The target is a WXG100 family type VII secretion target from Actinoallomurus.

Target sequence: MTELQGVQIDNTTVGRGLSAWDTMSSELQSMWSKAVDRVRALNEEAPWGDGTEGASFWSAYAANGGPEMLCAEGTRLVNEIVNVGPTLRTSVQNITSTDHSLTQTINNNMSV

Starting minibinder sequence: MATELVKDAFDKLDALREAQDKLVGLISDPEKQELMKEYGLGDLQEVIDEIDEKLEKMYKIAEAVDEFLAAS

Structure prediction before any mutation:
Amino acid sequence: MTELQGVQIDNTTVGRGLSAWDTMSSELQSMWSKAVDRVRALNEEAPWGDGTEGASFWSAYAANGGPEMLCAEGTRLVNEIVNVGPTLRTSVQNITSTDHSLTQTINNNMSV
Amino acid sequence: MATELVKDAFDKLDALREAQDKLVGLISDPEKQELMKEYGLGDLQEVIDEIDEKLEKMYKIAEAVDEFLAAS
Repeated sequence: MTELQGVQIDNTTVGRGLSAWDTMSSELQSMWSKAVDRVRALNEEAPWGDGTEGASFWSAYAANGGPEMLCAEGTRLVNEIVNVGPTLRTSVQNITSTDHSLTQTINNNMSV
Repeated sequence: MATELVKDAFDKLDALREAQDKLVGLISDPEKQELMKEYGLGDLQEVIDEIDEKLEKMYKIAEAVDEFLAAS
């Protein structure tokens, strides 16, 4: 297994990484949604019961927004993580395009 | 600077991991742990494990992008 440890990263390797990011962030969005659905199903079943012990559990569990707040926060974060991919790609492309544009300018100036 | 954009990516990955950890902690209450296991911790744990694997790889991707942008 090869690790990246101060080694120069070329454009091809970064491009593969950005493609993997897009795929993984989309999969992460789907997986998080499945986790949320499972948590909500559990909460609807209310296995802790509605007696004195169940009410005590619910009070601690639902405090400060509880599971619903965490589910919503994670969904928002996953959406933001998905949007990171295109932003990183644009930054990489801008650096690569700058080298290309400089080369074209030099060639044009020598065409007298 | 390029590192600020990647720092934002790291921060978002960290925040999601923290939200996941807190959610698991709420569901794994010791007083009701036997009952929670019966109702679905197994299925949820498989999803959590896959999320953790994706996050690990996404951290490595962010590191590679950071090195590329910093070297430019």

All structures and binding outcomes here are computed predictions, untested by experiment.

## Round 1: positions 26, 58 and 68

The binder receives three substitutions: leucine 26 to methionine, methionine 58 to tryptophan and phenylalanine 68 to arginine. The predicted verdict is a large loss.

Originally, the binder's loop residue Leu26 lies against target Tyr61, Pro67 and Leu70. In helix 3, Met58 covers target Trp21 and Met24, and Phe68 meets target Ile9, Val14 and Val92. The variant cannot be placed reliably, so added bulk and charge at these largely nonpolar sites are only suspects. The starting design remains the parent sequence, which is replaced only when a variant improves on it.

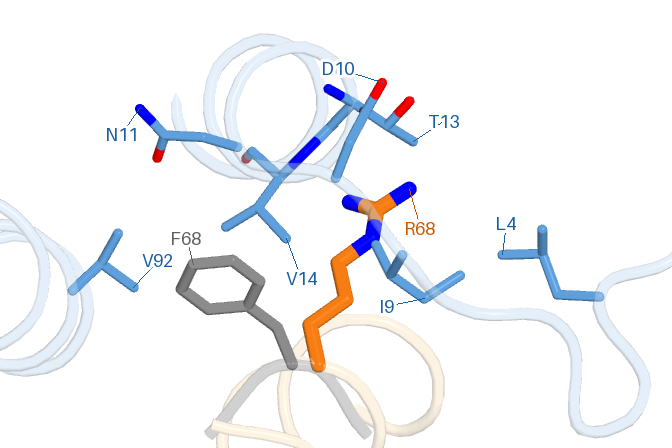
Phenylalanine 68 to arginine, overlaid on the earlier pose near target Ile9, Val14 and Val92, with the old side chain gray, the new one orange and target residues blue. Only one of the repeated predictions is pictured each time, with dashes for its possible hydrogen bonds; only those that persist from model to model count as bonds in the text.

## Round 2: positions 16, 40 and 68

Relative to the parent sequence, changing leucine 16 to serine, glycine 40 to glutamate and phenylalanine 68 to isoleucine gives a poorer predicted binder.

Leu16, in helix 1, fills a hydrophobic site lined by target Leu28, Trp32, Leu77, Val78 and Ile81, whose edge serine only grazes. Ile68 keeps target Val14 but loses Ile9 and Val92, and Glu40 merely brushes target Leu42. The pose shifts, and binder Lys12 loses its salt bridge to target Glu80. Reduced nonpolar burial is a likely cause.

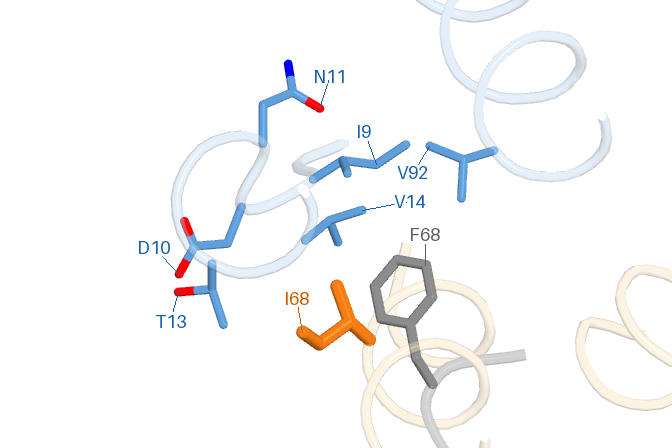
Phenylalanine 68 to isoleucine, with target Ile9, Thr13, Val14 and Val92.

## Round 3: positions 20 and 28

Under evaluation are glutamine 20 to leucine and serine 28 to aspartate, and the result is predicted to bind more tightly than the parent sequence.

Position 20, in helix 1, touches target Trp32 before and after, but leucine offers the indole ring a hydrocarbon surface in place of a polar amide. Loop position 28 makes no lasting target contact in either form. Leucine is the more plausible contributor, although neither substitution is tested alone. Both are carried forward.

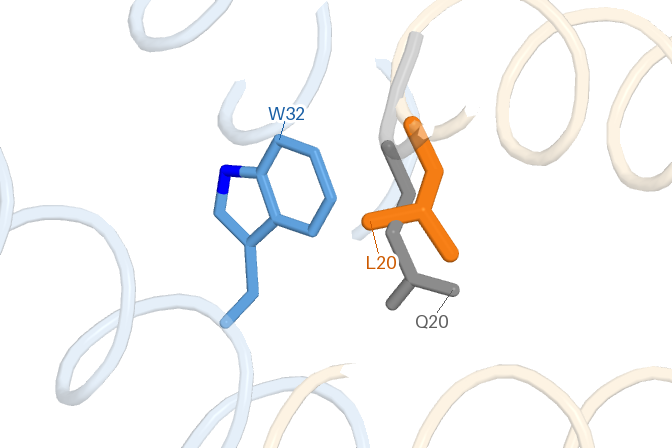
Glutamine 20 to leucine, beside target Trp32.

## Round 4: positions 23, 41 and 61

Next come leucine 23 to isoleucine, leucine 41 to valine and isoleucine 61 to valine. The computed verdict is a loss.

In helix 1, Ile23 keeps target Leu70 but exchanges Val39 and Pro67 for Trp32. In helix 3, the shorter Val61 keeps target Gly17 and Trp21 but no longer reaches Ala20 or Met24. Position 41 stays marginal. Even conservative substitutions alter shape and reach, which may loosen the fit here.

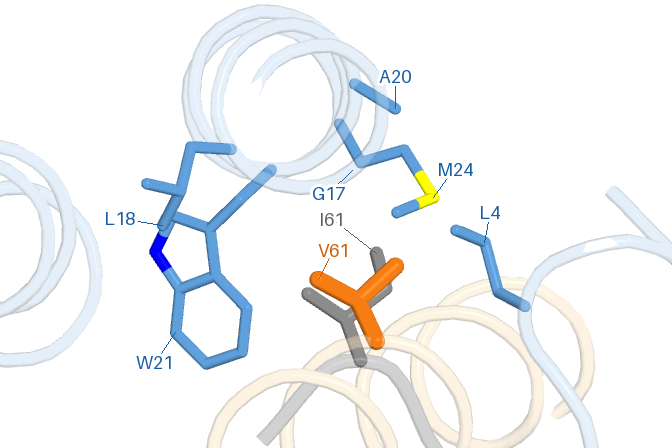
Isoleucine 61 to valine, with target Gly17, Ala20, Trp21 and Met24.

## Round 5: position 9

Compared with the parent sequence, alanine 9 to leucine makes a much poorer binder in the prediction.

The small Ala9 of helix 1 only skims target Trp21 and Val84. Leucine suits such neighbors chemically, yet no dependable complex emerges. In this parent's arrangement, there may be too little room for it.

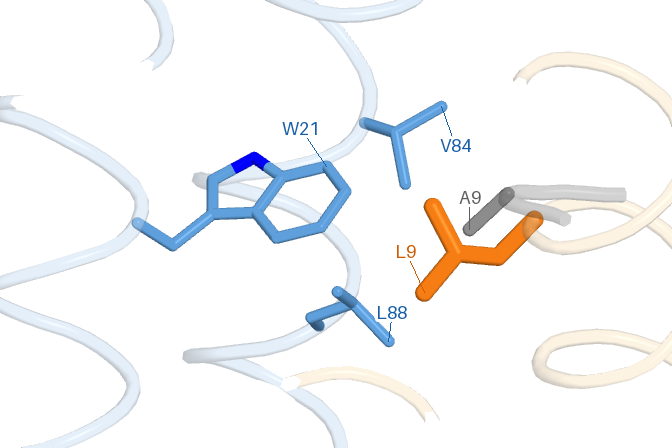
Alanine 9 to leucine, with target Trp21, Val84 and Leu88.

## Round 6: positions 12 and 51

The substitutions are lysine 12 to glutamate and isoleucine 51 to threonine, and the variant is expected to bind far more loosely than its parent.

Lys12 forms a salt bridge with target Glu80, which a glutamate would repel. Ile51, in helix 3, nestles among target Leu28, Met31 and Trp32, where threonine would introduce a hydroxyl and cover less surface. Either could account for the loss, and the variant has no trustworthy pose to inspect.

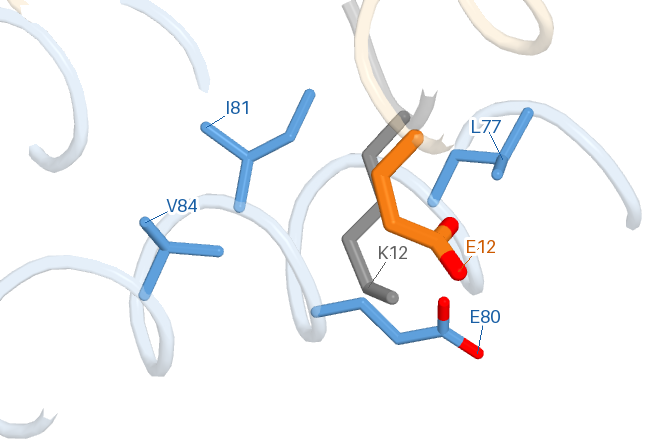
Lysine 12 to glutamate, overlaid on the earlier pose near target Leu77, Glu80 and Val84.

## Round 7: positions 26 and 68

This round pairs leucine 26 to valine with phenylalanine 68 to isoleucine. The predicted verdict is a large loss.

Again the binding arrangement is uncertain. Valine would have less reach toward target Tyr61, Pro67 and Leu70, and isoleucine lacks the broad ring that spans target Ile9, Val14 and Val92. Both rounds containing Ile68 lose ground, but neither isolates it.

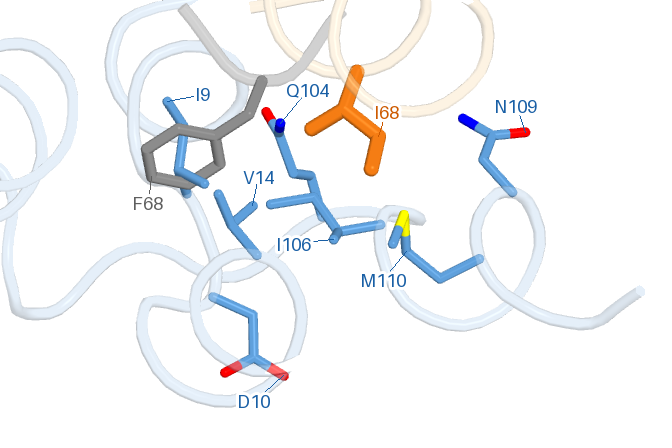
Phenylalanine 68 to isoleucine, with target Ile9, Asp10, Val14 and Ile106.

## Round 8: positions 22, 39 and 61

Against the parent sequence, lysine 22 to tyrosine, tyrosine 39 to leucine and isoleucine 61 to histidine yield a far poorer modelled binder.

Tyr22 gives up the lysine's contact with target Leu70. The more polar His61 loses target Trp21 and only skirts Gly17, Ala20 and Met24. In helix 2, Leu39 gains target Trp48, Phe57 and Tyr61, but the pose shifts and binder Leu13 leaves target Trp21 and Ile81. A locally richer patch can thus accompany a worse interface.

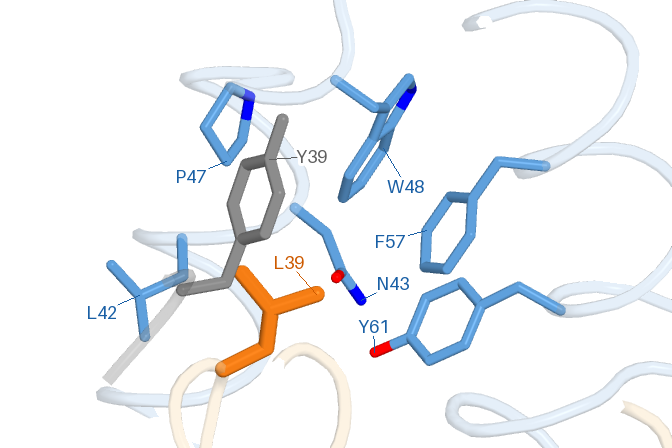
Tyrosine 39 to leucine, with the old binder overlaid on the new pose near target Pro47, Trp48, Phe57 and Tyr61.

## Round 9: positions 15, 22 and 23

Here alanine 15 to serine, lysine 22 to serine and leucine 23 to phenylalanine are evaluated, and predicted binding is much looser than the parent's.

Ser15 still meets target Leu77, but Ser22 falls short of Leu70, and Phe23 keeps target Pro67 and Leu70 while losing Val39. Binder Leu16 also parts from target Trp32 and Gly74. The ring may disturb the seating of helix 1, and the serines, which favor helices less, may weaken it.

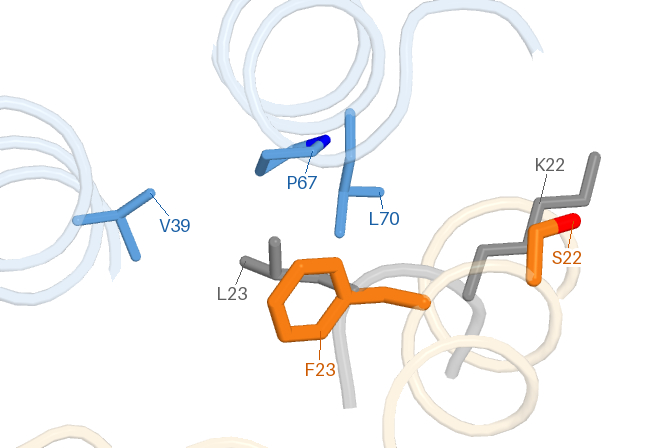
Leucine 23 to phenylalanine and lysine 22 to serine, with target Val39, Pro67 and Leu70.

## Round 10: positions 16 and 54

The binder takes leucine 16 to isoleucine and lysine 54 to histidine. The computed verdict is a large loss.

Ile16 retains most of the hydrophobic site but misses target Leu28. In helix 3, the mostly uncharged His54 replaces the salt bridge to target Glu27 with a hydrogen bond. Weaker charge pairing and a beta-branched residue in helix 1 may both matter, though the contact changes look modest for so large a decline.

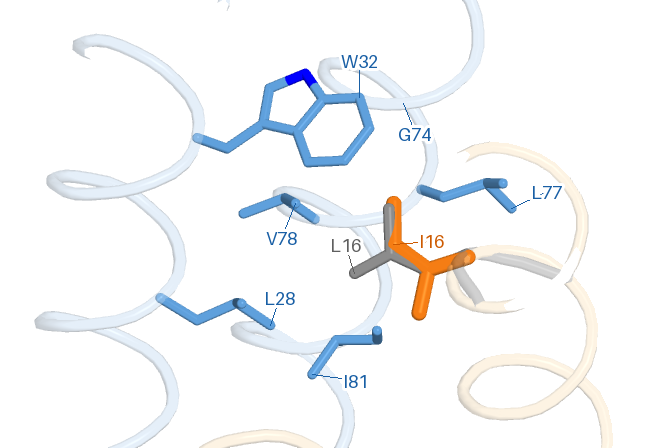
Leucine 16 to isoleucine, with target Leu28, Trp32, Leu77 and Ile81.

## Round 11: position 72

Relative to the parent sequence, serine 72 to alanine makes a poorer predicted binder.

This terminal residue touches target Ile95 with or without its hydroxyl. Elsewhere, binder Leu5 gains target Thr87 and binder Leu55 loses target Leu28. The contacts offer no clear explanation.

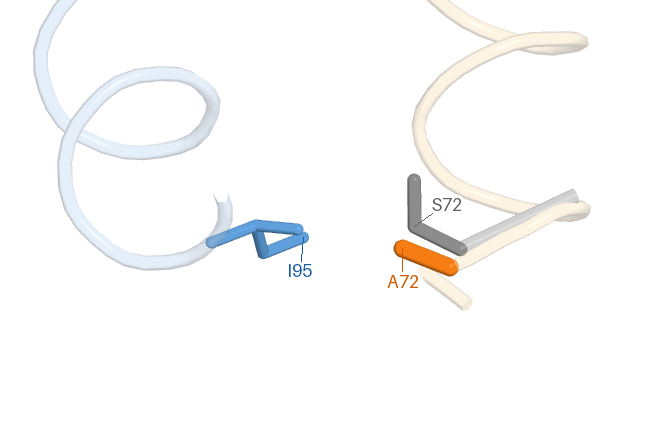
Serine 72 to alanine, beside target Ile95.

## Round 12: position 50

The substitution examined is glutamate 50 to isoleucine, and the variant is predicted to bind about as tightly as its parent.

Both side chains rest against target Met31 from helix 3. Isoleucine seems the better match for methionine, but binder Lys54 loses target Met24 and Met31, perhaps cancelling any benefit. Glu50 is retained.

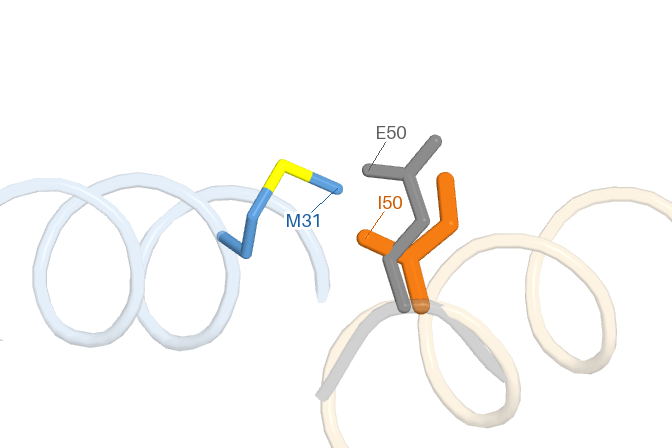
Glutamate 50 to isoleucine, beside target Met31.

## Round 13: position 23

The single change is leucine 23 to histidine. The predicted verdict is a gain.

Leucine lies among target Val39, Pro67 and Leu70. Histidine keeps Leu70, adds Gly66 and forms a hydrogen bond to the backbone of target Tyr61, which no hydrocarbon side chain can do. The pose shifts: binder Ala2 and Val6 reach target Leu88 and Trp21, respectively, while binder Leu13 leaves Trp21 and Ile81. The directional bond plausibly anchors this new arrangement. His23 joins the parent sequence.

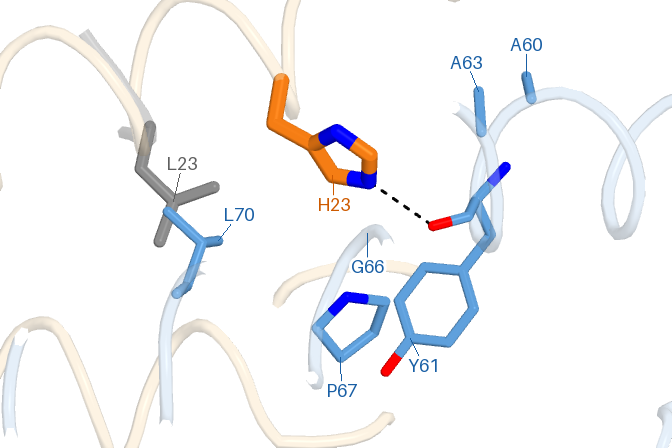
Leucine 23 to histidine, with the old binder overlaid on the new pose near target Tyr61, Gly66, Pro67 and Leu70.

## Round 14: positions 23, 58 and 65

Compared with the new parent, histidine 23 to valine, methionine 58 to asparagine and valine 65 to leucine make a far poorer predicted binder.

Val23 still touches target Gly66 and Leu70 but cannot supply the hydrogen bond. The short, polar Asn58 keeps target Trp21 and surrenders Met24, Ser25 and Ile81. In helix 3, Leu65 trades target Leu88 for Val92. The first two changes are the likelier causes.

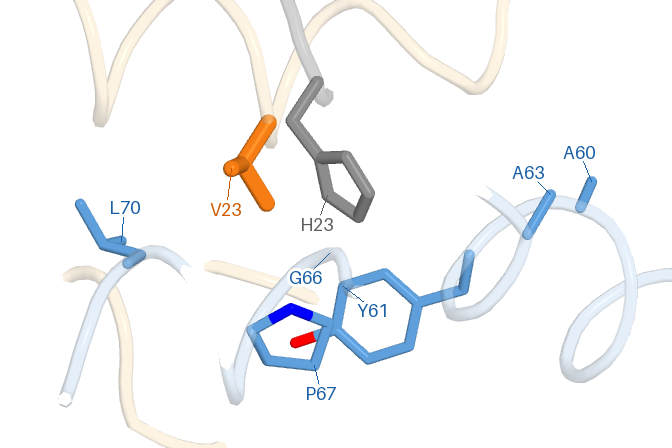
Histidine 23 to valine, with target Tyr61, Gly66 and Leu70.

## Round 15: positions 13, 40 and 43

Under evaluation are leucine 13 to phenylalanine, glycine 40 to asparagine and aspartate 43 to glutamate, and modelled binding is far looser than the parent's.

Locally, each looks acceptable. Phe13 adds target Ile81 to Leu77, Asn40 forms hydrogen bonds with target Asn43 and Tyr61, and Glu43 preserves the salt bridge to target Arg38. However, binder Lys12 approaches the like-charged target Arg76, and binder Lys32 loses target Phe57. Replacing a flexible loop glycine may also impose strain, but the contacts do not settle the cause.

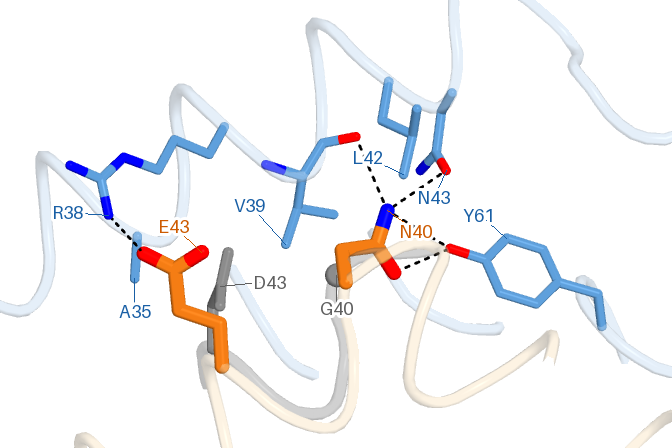
Glycine 40 to asparagine and aspartate 43 to glutamate, with target Arg38, Val39, Asn43 and Tyr61.

## Round 16: positions 9, 13 and 32

This round combines alanine 9 to leucine, leucine 13 to asparagine and lysine 32 to isoleucine. The computed verdict is a gain.

Ala9 by now lies loosely beside target Leu77 and Ile81, and leucine extends to make firm contact with target Glu80 and Ile81. Asn13 keeps target Leu77, while Ile32, in helix 2, presents an uncharged surface to target Phe57. Leu9 alone is strongly disfavored in round 5, so context matters: the shifted pose, or the change one turn away at position 13, may make room for it. The three share the credit and are all carried forward.

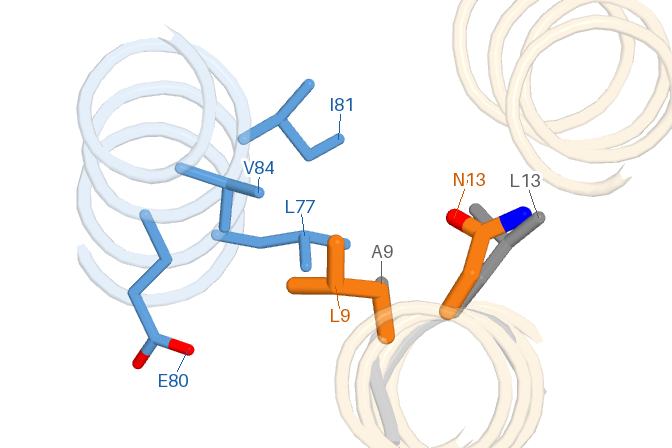
Alanine 9 to leucine and leucine 13 to asparagine, with target Leu77, Glu80 and Ile81.

## Round 17: positions 13, 18 and 23

Relative to the parent sequence, asparagine 13 to leucine, glutamate 18 to arginine and histidine 23 to leucine give a much poorer predicted binder.

No credible pose is found. Glu18 has no persistent target partner to lose, whereas Leu23 forfeits the bond to target Tyr61, and Leu13 could crowd binder Leu9 near target Leu77. As in round 5, leucines at positions 9, 13 and 23 together fare badly.

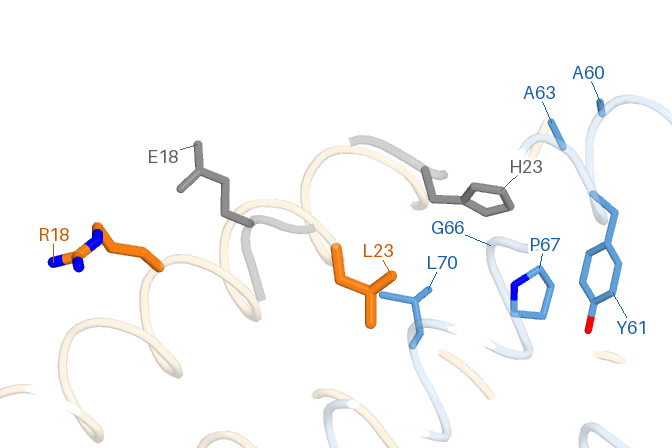
Histidine 23 to leucine and glutamate 18 to arginine, overlaid on the earlier pose with target Tyr61, Ala63, Gly66 and Leu70.

## Round 18: positions 20, 47 and 61

The substitutions are leucine 20 to phenylalanine, valine 47 to glutamate and isoleucine 61 to tyrosine, and the variant is expected to bind more loosely than its parent.

Position 20, now facing target Leu70, keeps that contact. In helix 3, Glu47 gains a salt bridge to target Arg38 but brings charge beside target Met31 and Trp32. Tyr61 of the binder reaches target Ala20 and Met24 yet loses Trp21. The new ion pair apparently does not offset the poorer nonpolar fit.

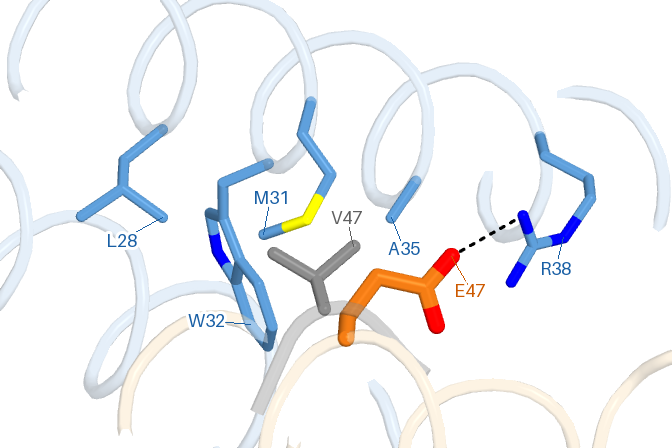
Valine 47 to glutamate, with target Met31, Trp32, Ala35 and Arg38.

## Round 19: positions 23, 68 and 72

The binder receives histidine 23 to alanine, phenylalanine 68 to glutamate and serine 72 to glutamate. The predicted verdict is a large loss.

Ala23 loses the hydrogen bond and all stable target contact. Glu68 keeps target Ile9 and finds Ile95 but abandons Val14 and Val92. Glu72 leaves target Ile95 for the fringe of Asp99, a like charge. Each change is plausibly harmful.

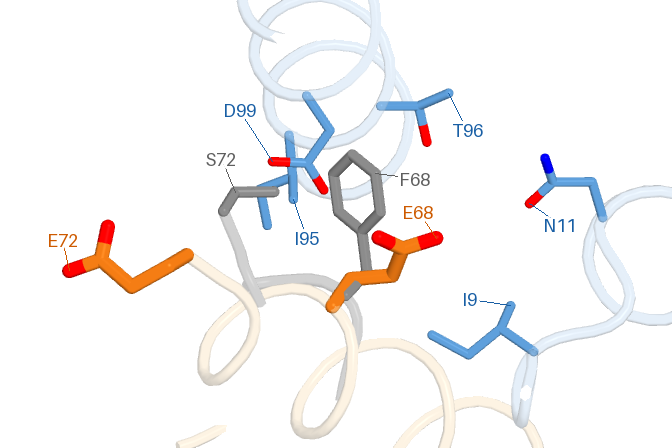
Phenylalanine 68 and serine 72 to glutamate, with the old binder overlaid on the new pose near target Ile9, Ile95 and Asp99.

## The resulting design

The best design is that of round 16, carrying Leu9, Asn13, Leu20, His23, Asp28 and Ile32. It is predicted to bind far better than the starting design, with a confidently modelled interface.

Final sequence: MATELVKDLFDKNDALREALDKHVGLIDDPEIQELMKEYGLGDLQEVIDEIDEKLEKMYKIAEAVDEFLAAS

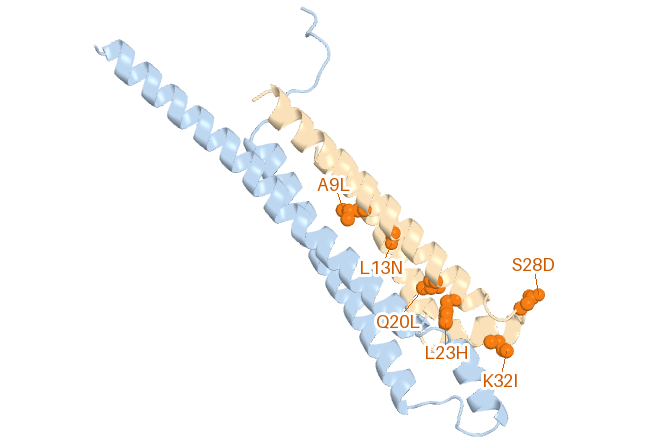
The final complex, with the target pale blue, the binder pale orange and side chains that differ from the start as orange spheres.

## What the target asks of a binder

The predictions favor a long, mostly nonpolar interface. On the binder, this means leucine at 16 against target Trp32, leucine at 20 against target Leu70, and hydrophobic side chains at 32, 35, 36 and 39 around target Phe57. Along helix 3, they favor aliphatic residues at 44, 47 and 51 over target Leu28, Met31 and Trp32, methionine at 58 and isoleucine at 61 beside target Trp21, and phenylalanine at 68 against target Ile9, Val14 and Val92. Leucine at 9 is favored only in the later context that includes Asn13, His23 and Ile32.

The favored polar contacts are specific. Binder His23, the one substitution to give a gain on its own, bonds to the backbone of target Tyr61. Binder Lys12, Asp43 and Lys54 pair with target Glu80, Arg38 and Glu27, respectively.

The predictions disfavor variants that remove His23, disrupt those lysine salt bridges, shorten the nonpolar anchors or put charge into hydrophobic sites. Extra bulk or hydrophobicity is no assured improvement. Because most substitutions are tested in groups, these preferences are firmer as a pattern than at any single position.